The target was the ribosome maturation factor RimP from Treponema, or possibly one domain of it. RimP helps bacteria assemble the small ribosomal subunit.

Target sequence: MEFIQKKDIPYFSECEPLVEGLGFKLVDLNVLHKKDVWQVKAVIKSEKGVGIKDCTSVHRTLQPRIEALIGSQDVTMEVSSPGINRLVKRAVEFYAFVGEEAQIWDNSITDWRHGIIKEVNSEGLVLNSDNQDIQIPYQDIKKARCNL

The starting design was a 65-residue minibinder: EEEERERREVEADEEDLEFLQEKFPYGDYRLRKDPGTGNYILTLSSRVVRELEEFRRERRERERR

Computed backbone of the complex, before any changes:
């Protein structure tokens, strides 16, 4: 699984404090430029869950900030929450699931591991499985499911 | 996973959003804003859409009375 640092994701470091100030975690932020329109997808989560009004609040807060950062008003923004049993799309998402259960396909054993994500860093994650801490580098993570 | 099988986009006004917030206070939401109308466009499961359609029907009946 490929890893990119939060600081290298366009506008993530600028948007994360705004999302956190509203009481949520920014799981991922994807910025694409297509046909003279910027497409921005923000994924947010919270411990108690995300309501529809939470998504609209995040949208209202992020839209003008993103427009200012990009320098364009041609921005289409989508705000979403992770679904149950989410197939993790990018390794940056793991930061938002620290302390939660995950299922990791570990290529080093050619099998699934189940446990609680204890730590996430630039090299991989630490999964606590049956009271054992297991370090799994991103290169060994073929796929993962979170929000179980 | 059943909800991934059938999802619909619906345009929601403020009353729709209040209903959804009350009935489904937490859920698997995806939304964007329609620049033409200023309303939100939601991606909802078929189950949730049926509940919203029932709310809309009941609202229309109250407004006729």
């Amino acid at each position: 699984m490929e890893f990119i640092q939060k600081k290298d994701i366009p506008y993530f470091s600028e948007c994360e404090p705004l999302v956190e100030g509203l009481g949520f975690k920014l799981v991922d932020l994807n910025v694409l430029h297509k046909k003279d329109v910027w497409q921005v997808k923000a994924v947010i989560k919270s411990e108690k869950g995300v309501g529809i009004k939470d998504c609209t609040s995040v949208h209202r807060t992020l839209q003008p900030r993103i427009e200012a950062l990009i320098g364009s008003q041609d921005v289409t923004m989508e705000v979403s929450s992770p679904g149950i049993n989410r197939l993790v799309k990018r390794a940056v998402e793991f930061y938002a699931f620290v302390g939660e259960e995950a299922q990791i396909w570990d290529n080093s054993i050619t099998d699934w591991r189940h446990g609680i994500i204890k730590e996430v860093n630039s090299e991989g994650l630490v999964l606590n499985s049956d009271n054992q801490d297991i370090q799994i580098p991103y290169q060994d993570i073929k796929k993962a499911r979170c929000n179980l | 996973e059943e909800e991934e099988r059938e999802r619909r986009e619906v345009e929601a006004d403020e009353e729709d959003l209040e209903f959804l917030q009350e009935k489904f206070p937490y859920g698997d939401y995806r939304l964007r804003k329609d620049p033409g109308t200023g309303n939100y466009i939601l991606t909802l499961s078929s189950r949730v859409v049926r509940e919203l359609e029932e709310f809309r029907r009941e609202r229309r009946e109250r407004e006729r009375r």

The site on the target comprised a loop (K48 to G51), a helix presenting I52, K53, D54, C55, T56, H59 and R60, and a strand (M77 to S81) leading into P82 and G83. The binder's second strand paired with the target strand through backbone hydrogen bonds from Y29 to S81 and from L31 to V79. Its first helix met target K53, and its third strand laid Y40 and L42 against the target helix.

All structures and binding effects described here were predicted by a model, and none is an experimental result. Each variant was compared with the parent sequence, meaning the best design up to that point. Substitutions always refer to the binder.

## Variant 1: L17A

Predicted affinity fell with L17A. In the binder's first helix, L17 had only grazed target I52, K53 and T56. Alanine packed on I52, as did binder L20, but L31 lost its contact with I52 and Y29 lost a backbone hydrogen bond to target S81. Shortening this side chain may have disturbed how the neighboring strand sat.

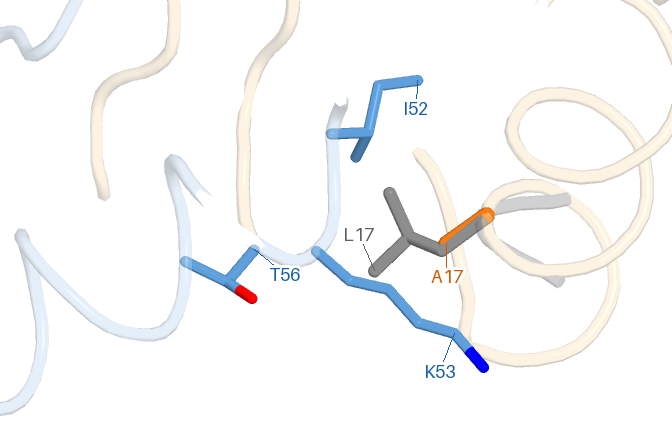
L17A beside target I52, K53 and T56, with the old side chain in gray, the new one in orange and target residues in blue. Only one of the repeated predictions is pictured each time, with dashes for its possible hydrogen bonds; the discussion ignores those that don't recur across predictions.

## Variant 2: L42R

L42R scored far below the parent sequence. From the third strand, L42 had packed against target I52, whereas with arginine the model could not place the binder reliably. A long, charged side chain was probably a poor partner for this nonpolar surface, since burying a charge costs its interactions with water.

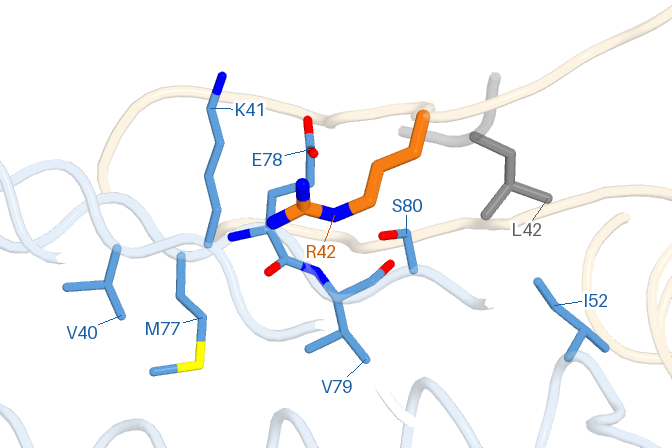
L42R, laid onto the parent's pose, with target I52 and the strand from M77 to S80.

## Variant 3: K33Y+Y40Q

The model found K33Y+Y40Q far less likely to bind. Binder K33, in the second strand, had rested on target H59, and Y40 had covered T56 and H59. The variant had no dependable binding arrangement. Losing the aromatic ring at position 40 was a plausible cause, but the two substitutions could not be judged separately.

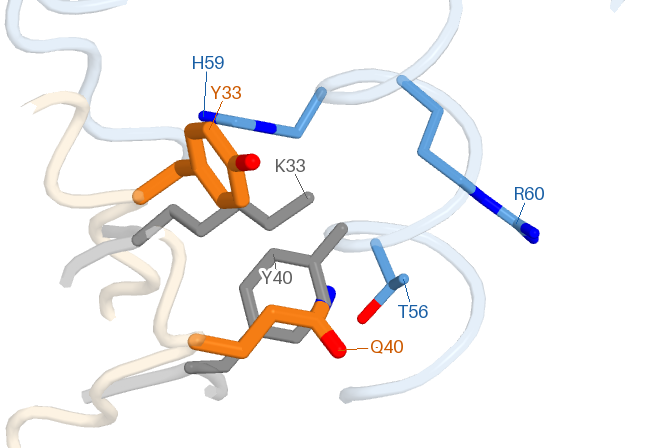
K33Y+Y40Q with target T56, H59 and R60.

## Variant 4: Q21P

Q21P was predicted to impair binding severely. Q21, in the first helix, had hydrogen-bonded to the backbone of target I52 and K53 and packed on K53. With proline, the binder's placement became uncertain. Proline cannot donate these hydrogen bonds and tends to distort helices, and either property could have contributed.

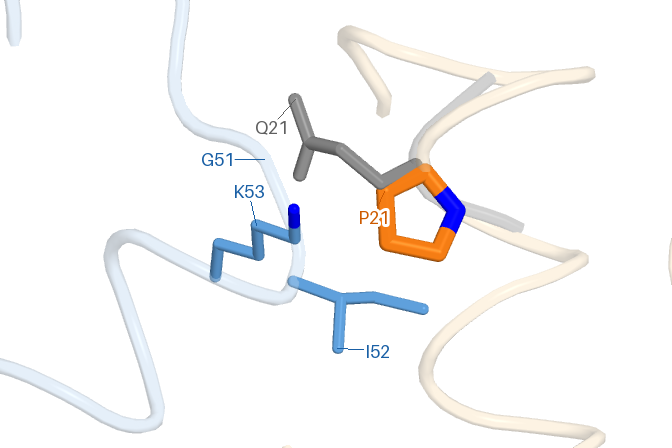
Q21P with target G51, I52 and K53.

## Variant 5: L31R

With L31R, predicted affinity fell sharply. L31 had sat in the middle of the interface, its side chain against target I52, C55, T56 and H59 and its backbone paired with V79. Arginine yielded no convincing complex, probably because this largely uncharged space suited neither its length nor its charge.

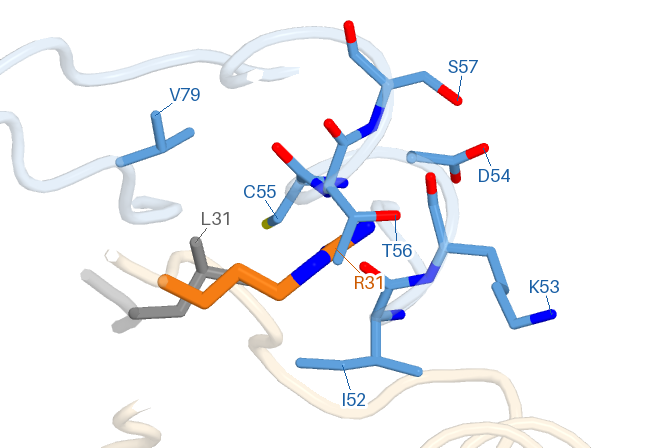
L31R, laid onto the parent's pose, with target I52 to S57 and V79.

## Variant 6: D28Q+K33I

D28Q+K33I was predicted to bind more weakly. In the binder's loop, aspartate had touched target G83, and glutamine reached P82 as well. Isoleucine at position 33 kept the contact with target H59, but binder Y40 lost its own contact with that histidine. This loss, or the removal of either charge, may have mattered, although neither substitution was tested alone.

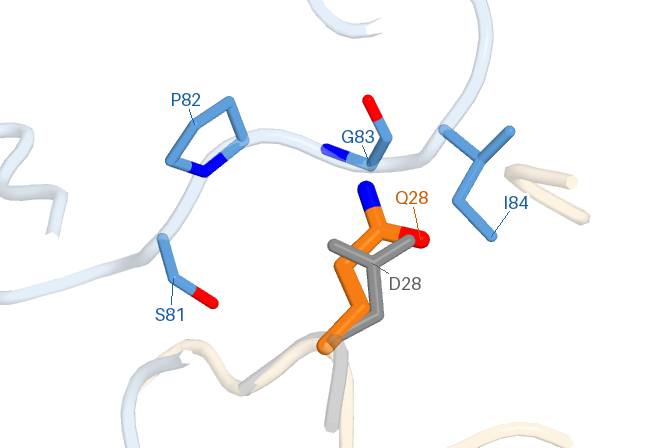
D28Q with target S81, P82, G83 and I84.

## Variant 7: L31V

L31V was predicted to bind more tightly. Valine kept the packing on target I52 and C55 and the backbone bond to V79. It gave up leucine's contacts with T56 and H59, while binder L17 came to rest on T56. Valine is nonpolar, and its branching close to the backbone favors strands, so a better fit may have outweighed its shorter reach. L31V was carried forward in the parent sequence.

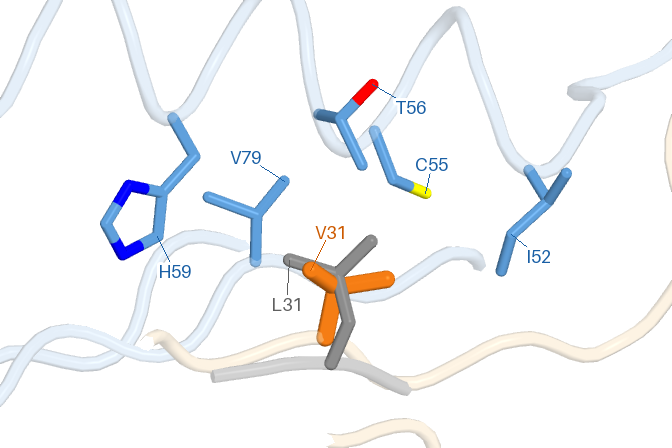
L31V with target I52, C55, T56, H59 and V79.

## Variant 8: E18Y+Q21P

E18Y+Q21P scored far below the new parent sequence. The salt bridge from E18 to target K53 disappeared, along with the hydrogen bonds from Q21, and both new residues merely brushed K53. Binder L20 and L44 gained contact with target I52, but G27 lost its backbone bond to V50 and R32 left E78. Proline had already been damaging on its own, so the contribution of E18Y remained unknown.

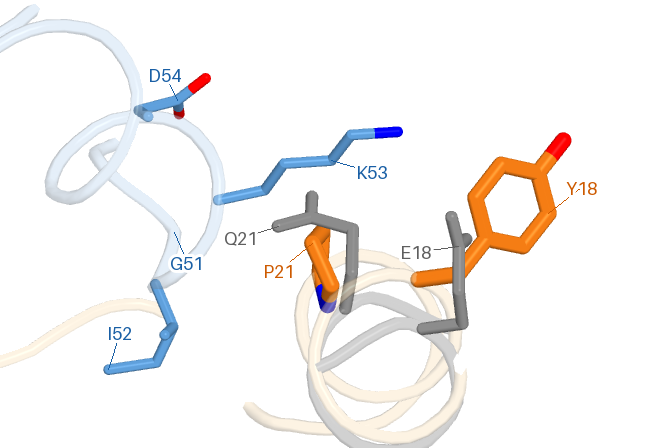
E18Y+Q21P with target G51, I52, K53 and D54.

## Variant 9: R30H

The model rated R30H less likely to bind. In the parent sequence, R30 lay across target E78 and S80 on the paired strand and formed a salt bridge with E78. Histidine still packed on S80 but offered E78 only a hydrogen bond. Being shorter and mostly neutral, it was probably a weaker partner for the glutamate.

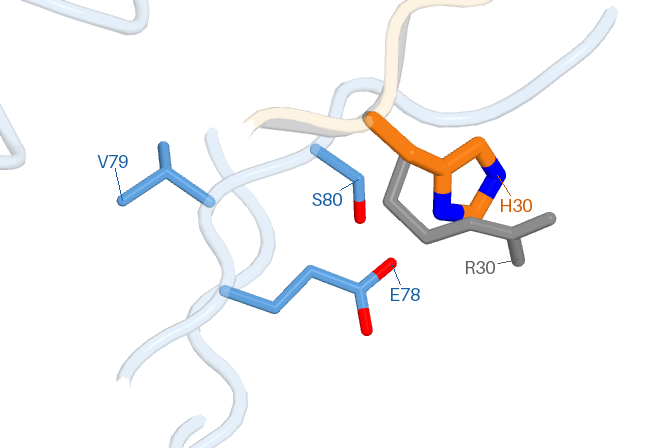
R30H with target E78, V79 and S80.

## Variant 10: Q21F

Predicted affinity dropped with Q21F. The ring packed on target I52, K53 and T56, binder L20 reached I52, and P25 gained a backbone bond to target G51. However, the glutamine's hydrogen bonds were lost, as were the E18 salt bridge to K53 and the packing of L17 on T56 and V31 on I52. The added nonpolar contact apparently did not make up for these losses.

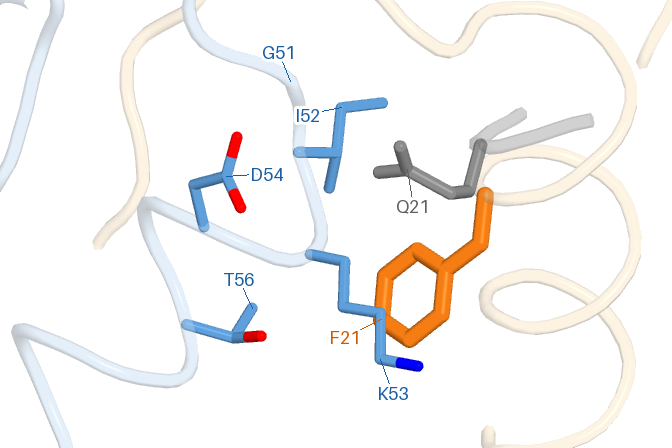
Q21F with target G51 to D54 and T56.

## Variant 11: Y40R

Y40R was predicted to bind far more weakly. Arginine kept tyrosine's contact with target T56 but not with H59, and it brought a positive charge close to target R60. Binder V31 also took over from L17 in contacting T56. Charge repulsion and the loss of a ring against H59 were the likely causes.

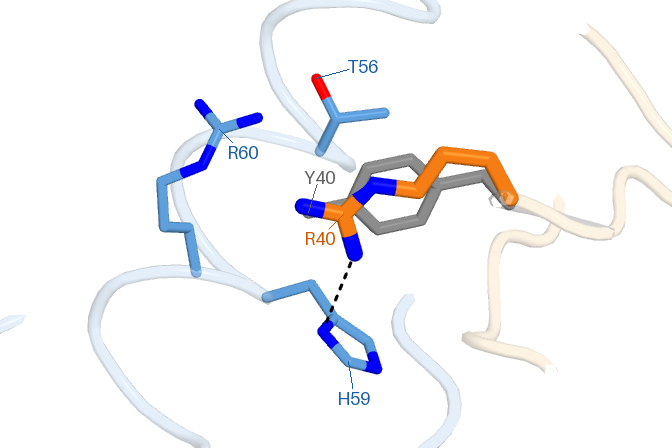
Y40R with target T56, H59 and R60.

## Variant 12: Y40W

Predicted affinity rose with Y40W. Tryptophan covered target T56 and H59, as tyrosine had, and extended to R60. Binder V31 gained contacts with target T56, H59 and V79, although R32 came away from E78. A broad, neutral ring can lie against both histidine and arginine, which may explain why it suited a position where a positive charge had not. Y40W joined L31V in the parent sequence.

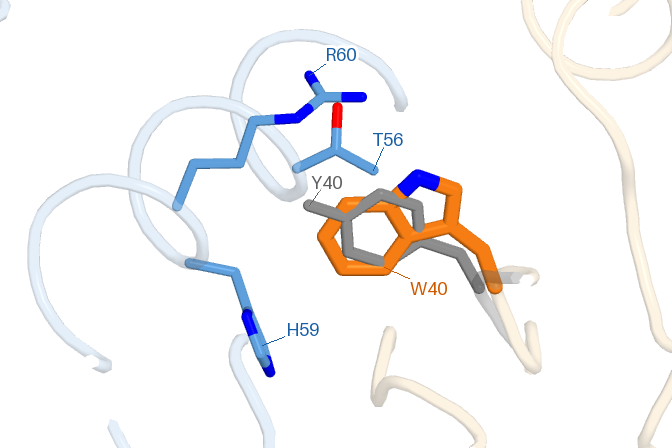
Y40W with target T56, H59 and R60.

## Variant 13: D28E+L44M

D28E+L44M was predicted to improve binding. The longer glutamate touched target P82 as well as G83, and binder P25 gained a backbone hydrogen bond to target G51. Position 44, in the third strand, made no consistent target contact as either leucine or methionine, though an indirect effect was possible. The gain could not be assigned to either substitution, and both entered the parent sequence.

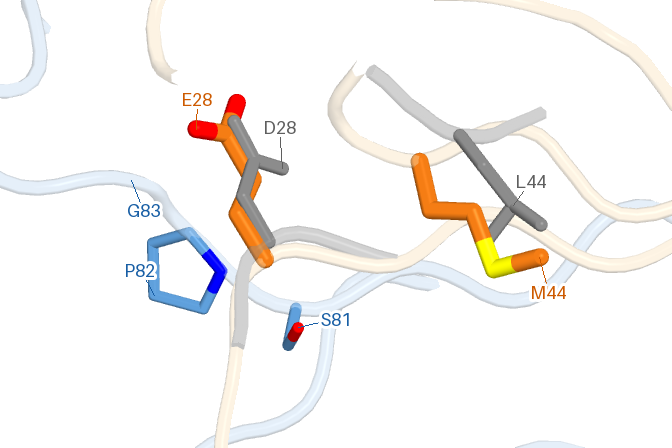
D28E+L44M with target S81, P82 and G83.

## Variant 14: L20I+R32K

L20I+R32K scored about level with the parent sequence. Isoleucine packed on target I52, which L20 had only skimmed from the first helix. Lysine, like the arginine before it, stayed at the fringe of target H59, M77 and E78, and the bond from binder P25 to G51 was lost. These conservative changes may have been individually neutral or may have offset each other. Neither was kept.

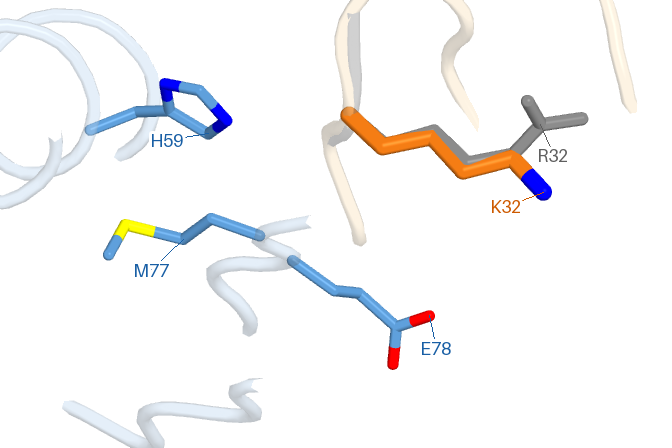
R32K with target H59, M77 and E78.

## Variant 15: Q21F

Q21F, now made in the updated parent sequence, was predicted to impair binding. The ring packed only on target K53, and binder L17 lost contact with T56. Phenylalanine had thus removed the hydrogen bonds to the target backbone in two backgrounds and fared worse in both, suggesting that the glutamine's amide mattered more than bulk.

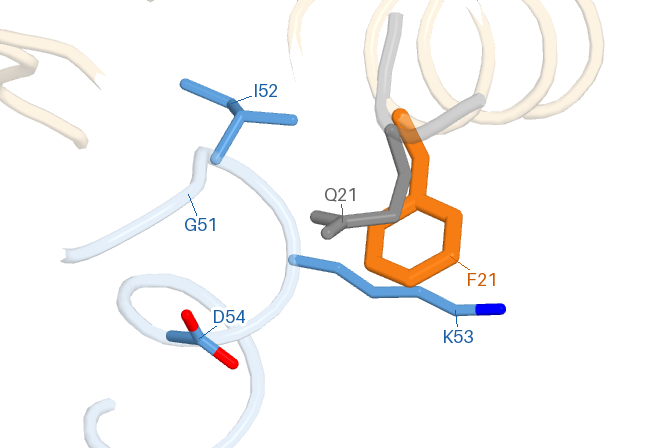
Q21F with target G51, I52, K53 and D54.

## Variant 16: R64G

Predicted affinity was essentially unchanged by R64G. Position 64 lay at the end of the binder's second helix, where neither residue had a lasting contact with the target. Binder L17 gained a contact with target K53 without evident benefit. The parent sequence was retained.

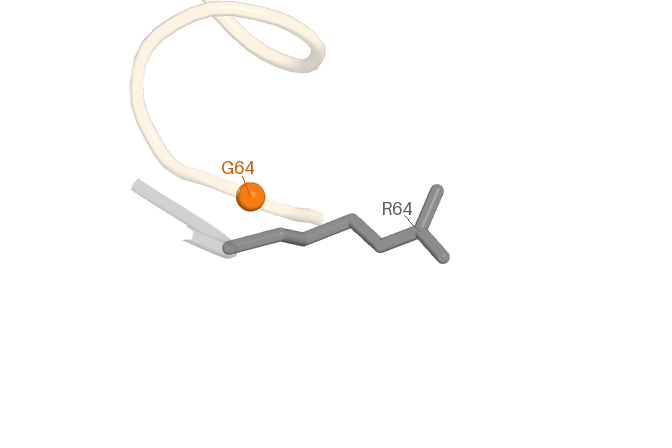
R64G, with no target residue close enough to be drawn.

## Variant 17: E28L

E28L scored far below the parent sequence. Leucine kept the contact with target G83 but lost P82, and binder V31 no longer touched target H59. These modest changes did not fully explain so large a fall. The loop may have preferred an acidic residue, a reading consistent with the earlier glutamine variant, which reached P82 yet scored lower, albeit alongside K33I.

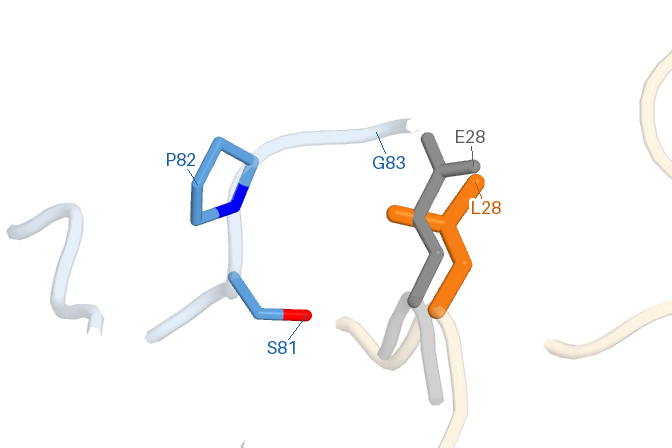
E28L with target S81, P82 and G83.

## The resulting design

The best design was D28E+L31V+Y40W+L44M. It was predicted to bind far more tightly than the starting design, and its interface was modelled with confidence. That interface also included a salt bridge from binder E14 to target R60.

Final sequence: EEEERERREVEADEEDLEFLQEKFPYGEYRVRKDPGTGNWILTMSSRVVRELEEFRRERRERERR

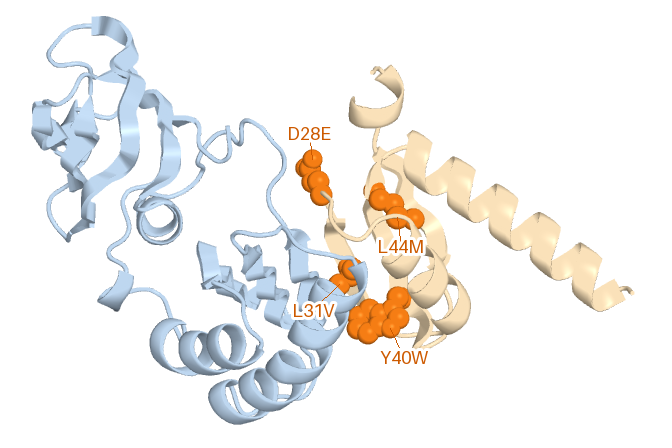
The final complex, with the target in pale blue, the binder in pale orange and the side chains that differ from the start as orange spheres.

## What the target asks of a binder

The predictions favored a binder that paired its backbone with target V79 and S81, and with V50 and G51 in the loop, while covering the target helix with nonpolar side chains. Binder position 31 did best with a compact valine against I52 and C55, and leucines at positions 17 and 42 completed the packing around I52. Position 40 favored a large aromatic ring, with tryptophan spanning T56, H59 and R60.

Around this core, the model preferred polar residues: glutamine at binder position 21 for the backbone of target I52 and K53, arginine at position 30 for E78, and an acidic residue at position 28 beside P82 and G83. Glutamates at positions 14 and 18 complemented target R60 and K53, although neither was tested alone.

The predictions argued most strongly against arginine at positions 31, 40 and 42, proline at position 21 and leucine at position 28. Alanine at position 17, phenylalanine at position 21 and histidine at position 30 were also unfavorable.